Side-chain swaps in a minibinder against a Pseudacidovorax DUF2846 protein

The surface covered on this target, a DUF2846 domain-containing protein from Pseudacidovorax, combines an exposed strand rich in aromatic and other hydrophobic side chains with a neighbouring patch of arginines. A 63-residue minibinder pairs its last strand with that target strand, backbone to backbone, and lays two more strands over the arginines. All structures and binding effects described here are computed, and would need experiments to confirm them.

Target sequence: MTQTRWHAFARRALPVALLGLAGCAALPGREAQVGGAYCFLNPLAHGRPGPCLDGPLPDEETTQDAWHFAPDPQALTVYVVRQNWSDGPHRVGVFLDGRPVADTLPATTLRLRMPPGVHLFALKAEDGRVRTLSVDGRAGDLRLLHIATVAGLWHTDYDWELEPDAVLQARARRTRLVADIRPRPAGSTKECR

Starting binder sequence: MEVTPEEKDGKLIVYIDDDYAELEIEDDEDSAFYRDKDRNIDVFFEYDKKTKEWYVAGIPYVR

Each variant is made from, and compared with, the template, meaning the best design so far. Swapped residues always belong to the binder.

1. Pro60 to Phe changes a residue in the binder's last strand that rests against target Tyr38 and Phe40. The swap is expected to enhance affinity greatly, and this variant becomes the template. Phe60 keeps both neighbours and also reaches target Cys39, Trp85 and Leu105, while the binder shifts and gains hydrogen bonds from Ser31 to target Gln83 and from Asp42 to target Tyr38. The large ring probably fills a hydrophobic hollow that proline cannot, and phenylalanine also suits a strand better.

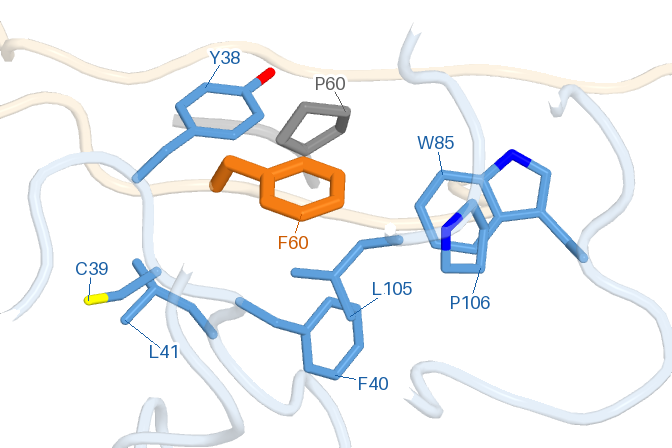
Pro60 to Phe, with the old side chain gray, the new one orange, and target residues including Tyr38, Phe40, Trp85 and Leu105 blue. The close-ups each come from a single predicted structure, whose polar contacts are dashed; a bond that most other predictions lack is treated as absent in the text.

2. Val62 to Ile enlarges a side chain further along that strand, which touches target Tyr38 and Arg176. The swap is predicted to be harmless but no real gain, so the template keeps valine. Ile62 meets target Gly36, Tyr38 and Leu57, apparently trading one set of contacts for another of similar worth.

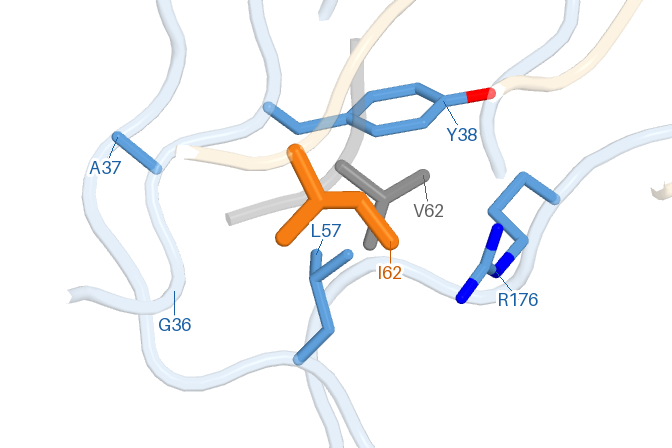
Val62 to Ile near target Gly36, Tyr38, Leu57 and Arg176, with the old binder laid onto the new pose.

3. Phe44 to Asp puts a small acid in the fifth strand, replacing a ring that lies against target Trp85, Ala107 and Thr175. This variant is expected to be a stronger binder and becomes the template. Asp44 stays against Ala107 and hydrogen-bonds to Trp85, while binder Phe33 gains contact with target Ala107 and Arg176, and binder Val62 with target Leu57. The benefit may come from both the new hydrogen bond and the room left for Phe33.

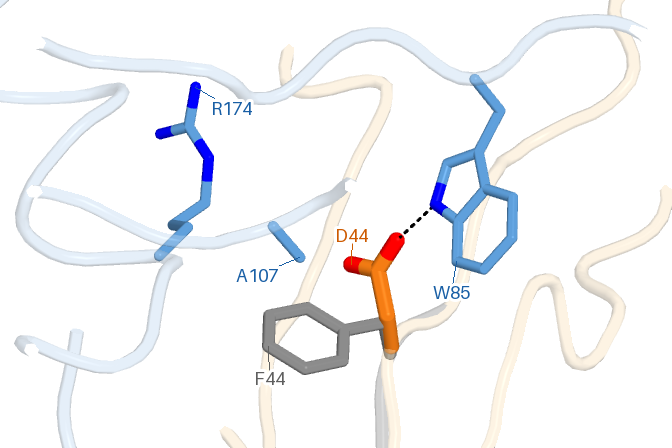
Phe44 to Asp beside target Trp85, Ala107 and Arg174.

4. Glu22 to Gln removes a charge from a third-strand residue that has no consistent contact with the target in this template. The swap is expected to reduce affinity and is dropped. Gln22 finds no lasting partner either, so the contacts do not explain the loss.

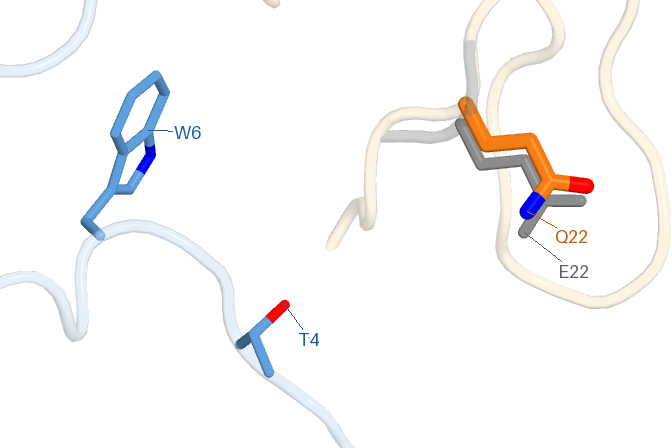
Glu22 to Gln, shown with target Thr4 and Trp6.

5. Asp19 to Leu and Val62 to Leu come together. Asp19 has no regular partner on the target at this stage, and Val62 touches target Leu57. The pair is predicted to be very harmful, and the template stands. The variant cannot be placed reliably on the target, so there are no new contacts to interpret, and neither swap can be singled out.

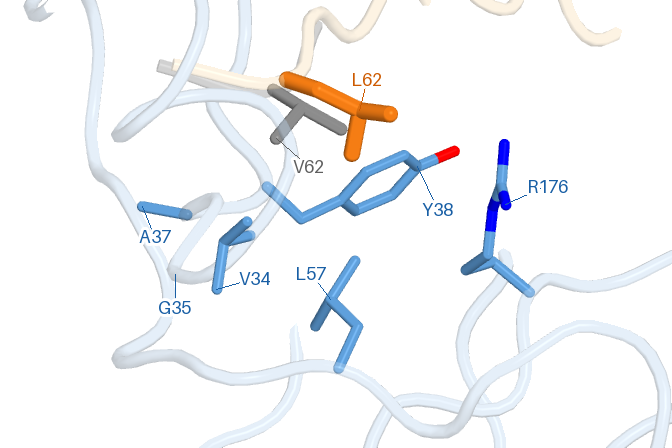
Val62 to Leu among target residues including Tyr38, Leu57 and Arg176.

6. Met1 to Tyr alters the binder's first residue, which only grazes target Leu41. A weaker binder is expected, so methionine stays. Tyr1 does settle against Leu41, which leaves the loss unexplained and shows that an added contact need not improve a design.

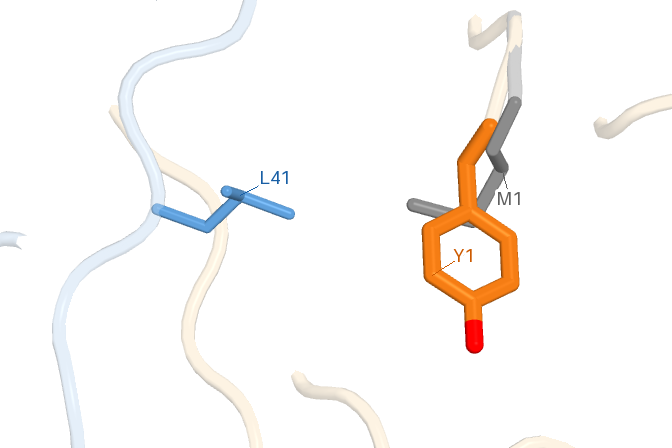
Met1 to Tyr next to target Leu41.

7. Glu29 to Ser and Glu46 to Met remove two acids. Glu29, in a loop, forms a salt bridge with target Arg174, and Glu46, in the fifth strand, lies against target Trp85. Together the swaps are predicted to be helpful, and both enter the template. Each new residue only brushes the old partner, but binder Glu26 now forms a salt bridge with Arg174. That handover may preserve the charge pairing while an acid leaves the hydrophobic surroundings of Trp85, though the two swaps' contributions cannot be separated.

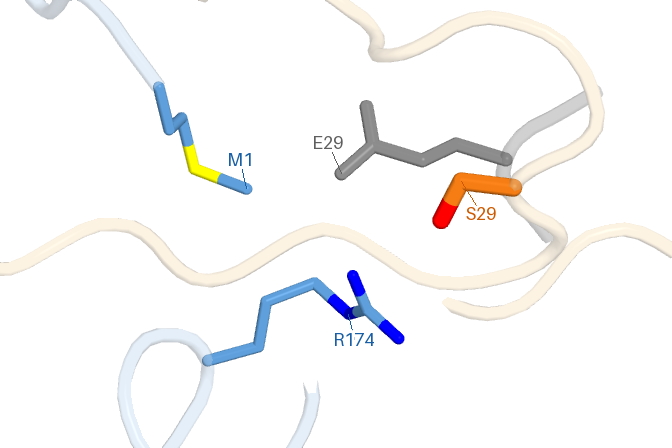
Glu29 to Ser, shown with target Met1 and Arg174.

8. Leu23 to Asp and Tyr34 to Trp affect residues facing the target's N-terminal segment, where Leu23 touches target Gln3 and Tyr34 hydrogen-bonds to target Arg5. The combination is expected to reduce affinity sharply and is set aside. Neither new residue holds a contact with the target. Tryptophan lacks tyrosine's hydroxyl and aspartate generally favors strands less than leucine does, so either could be responsible.

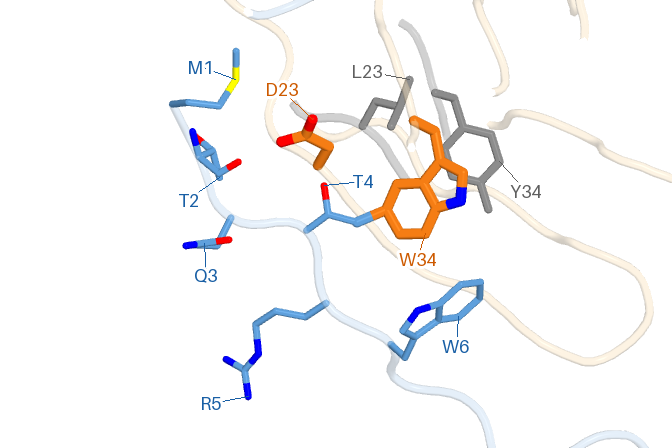
Tyr34 to Trp and Leu23 to Asp along target residues Met1 to Trp6.

9. Phe60 to Met replaces the ring nestled among target Tyr38, Cys39, Phe40, Trp85 and Leu105. The variant is expected to be a weaker binder, and Phe60 is retained. Met60 touches all the same residues, so the difference probably lies in the quality of the fit: a flat, rigid ring may suit this aromatic hollow better than a flexible chain.

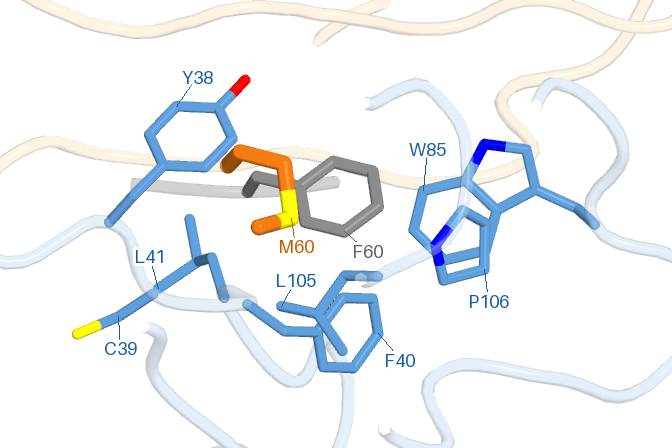
Phe60 to Met among target residues including Tyr38, Phe40, Trp85 and Leu105.

10. Ala32 to Gly trims a fourth-strand residue in only marginal contact with target Met1 and Arg174. This swap is predicted to be harmful and is not kept. Gly32 still skims Arg174. With so little contact at stake, a plausible cause is that glycine loosens the strand between binder Ser31 and Phe33, both of which engage the target.

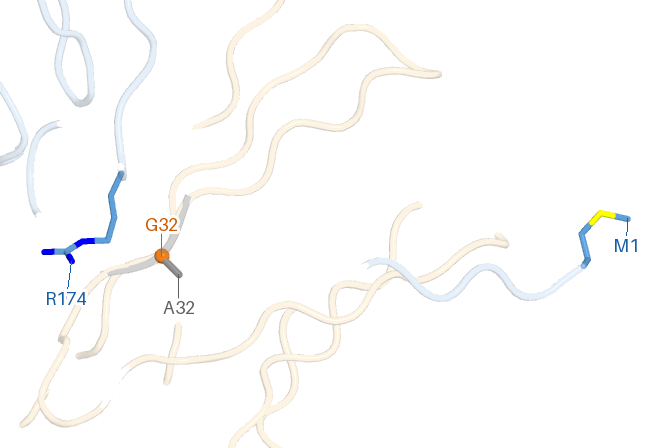
Ala32 to Gly near target Met1 and Arg174.

11. Tyr20 to Phe and Leu23 to Met both fall in the third strand. Tyr20 lies against target Trp6 and hydrogen-bonds to it, while Leu23 touches target Gln3. Predicted affinity is essentially unchanged, and the template stays as it is. Neither new residue keeps a consistent contact, which suggests that these side-chain interactions are dispensable. Losing the Gln3 contact is therefore unlikely to explain variant 8 by itself.

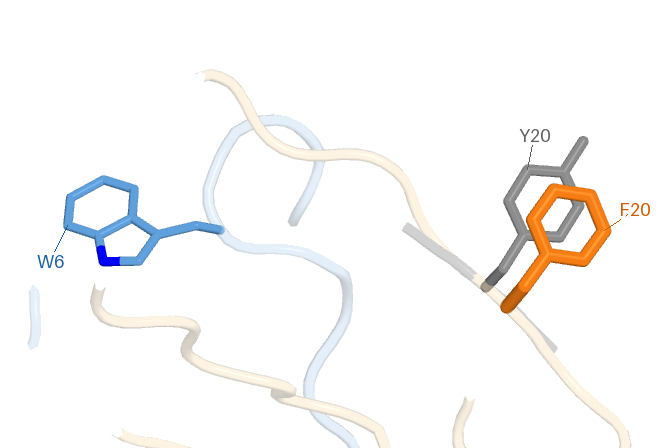
Tyr20 to Phe beside target Trp6.

12. Phe33 to Gln and Tyr34 to Asn turn adjacent rings in the fourth strand into amides. Phe33 sits against target Ala107, Arg174, Thr175 and Arg176 and makes a backbone hydrogen bond to target Gln3, while Tyr34 bonds to target Arg5. The variant is expected to be a far weaker binder and is discarded. Gln33 retains only Arg174, Asn34 has no stable partner, and the binder shifts, separating its Ser31 from target Gln83 and its Asp44 from target Ala107. Losing the broad packing of Phe33 may matter, but Tyr34 is also replaced in variant 8, and neither position is tested alone.

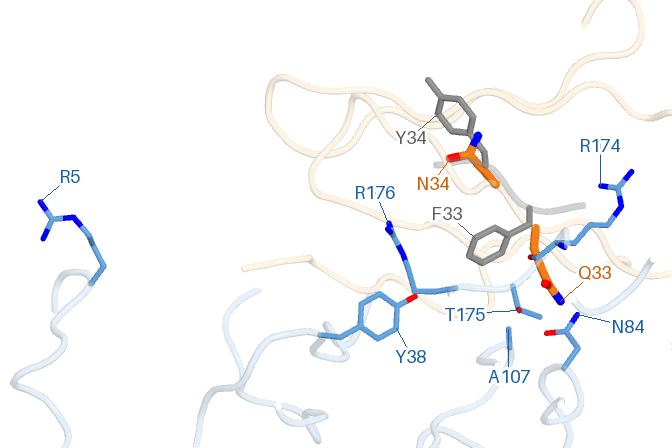
Phe33 to Gln and Tyr34 to Asn, with target residues including Arg5, Ala107, Arg174, Thr175 and Arg176.

13. Glu24 to Arg is combined with Asp42 to Phe. Glu24 pairs its backbone with that of target Thr2. Asp42, in the fifth strand, touches and hydrogen-bonds to target Tyr38 and forms a salt bridge with target Arg176. These swaps are predicted to be very harmful, and neither is adopted. No trustworthy bound arrangement emerges. Removing two acids and adding a positive charge probably suits this arginine-rich surface poorly, although each swap's share is unknown.

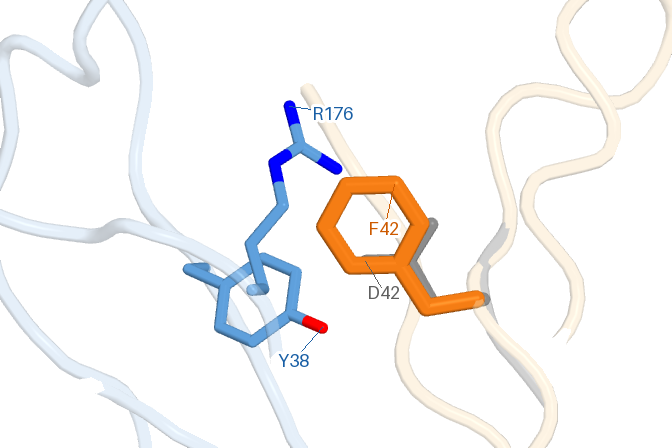
Asp42 to Phe near target Tyr38 and Arg176, with the variant laid onto the template's pose.

14. Asp42 to Asn keeps the shape of the side chain that engages target Tyr38 and Arg176 but removes its charge. The swap is expected to reduce affinity greatly, so Asp42 remains. Again the binder's position on the target is too uncertain to read. Because asparagine is similar in size and can still form hydrogen bonds, the negative charge facing Arg176 is probably what matters.

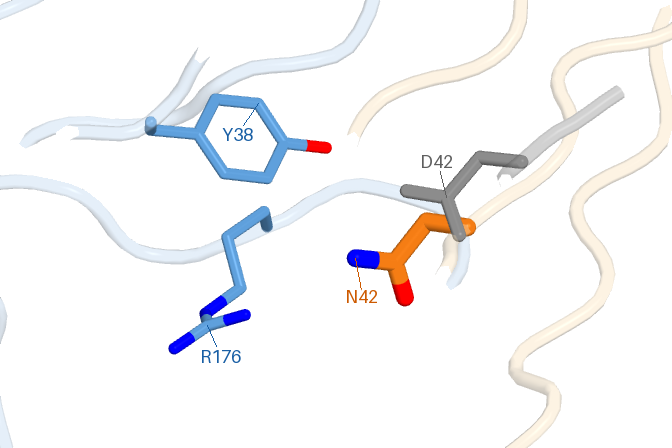
Asp42 to Asn beside target Tyr38 and Arg176.

15. Asp38 to Val accompanies Ile59 to Tyr. Asp38, in a loop, forms a salt bridge with target Arg5, and Ile59, in the last strand, meets target Leu41 through both packing and a backbone hydrogen bond. A much weaker binder is expected, and the template is unchanged. The binder shifts and Val38 loses hold of the target, while Tyr59 keeps both links to Leu41 and adds target Pro43. The missing salt bridge, the bulkier ring or both could account for the result.

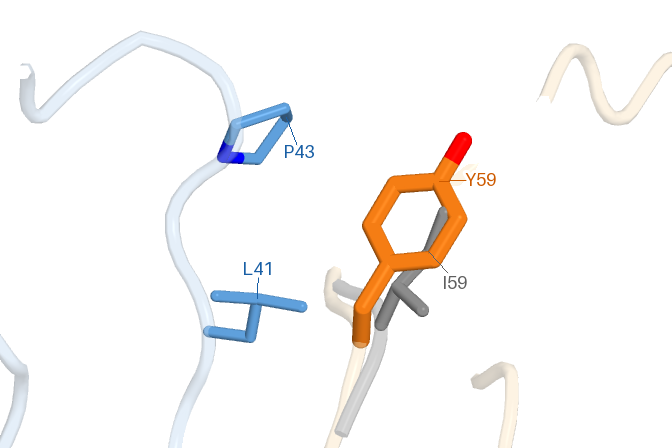
Ile59 to Tyr near target Leu41 and Pro43, with the old binder laid onto the new pose.

The best design overall is variant 7, which carries Pro60 to Phe, Phe44 to Asp, Glu29 to Ser and Glu46 to Met. It is expected to be a far stronger binder than the starting design, and its interface is predicted with confidence.

Final binder sequence: MEVTPEEKDGKLIVYIDDDYAELEIEDDSDSAFYRDKDRNIDVDFMYDKKTKEWYVAGIFYVR

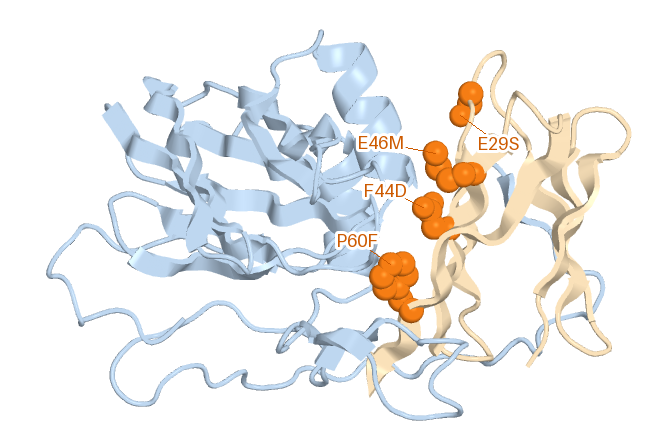
The whole final complex, with the target pale blue, the binder pale orange and the side chains that differ from the start as orange spheres.

The predictions favor a binder that pairs its backbone with two stretches of the target. Binder Ile59, Tyr61 and Arg63 bond to target Leu41, Cys39 and Ala37, while binder Glu22 and Glu24 bond to target Thr4 and Thr2. The clearest side-chain preferences are an aromatic ring at binder position 60 for the hollow around target Phe40 and Trp85, a negative charge at 42 for target Tyr38 and Arg176, and a small hydrogen-bonding aspartate rather than phenylalanine at 44. Paired swaps suggest, less firmly, keeping binder Phe33 and Tyr34, along with acids such as Asp19 and Asp38 that face target Arg5.

The models tolerate conservative swaps at binder positions 20 and 23, and isoleucine at 62. They disfavor neutralizing Asp42 or Glu22, placing glycine at 32 or tyrosine at 1, and using proline or methionine at 60. Not every acid is needed, since Glu29 and Glu46 can be replaced together with a predicted gain, and extra contact alone does not guarantee an improvement.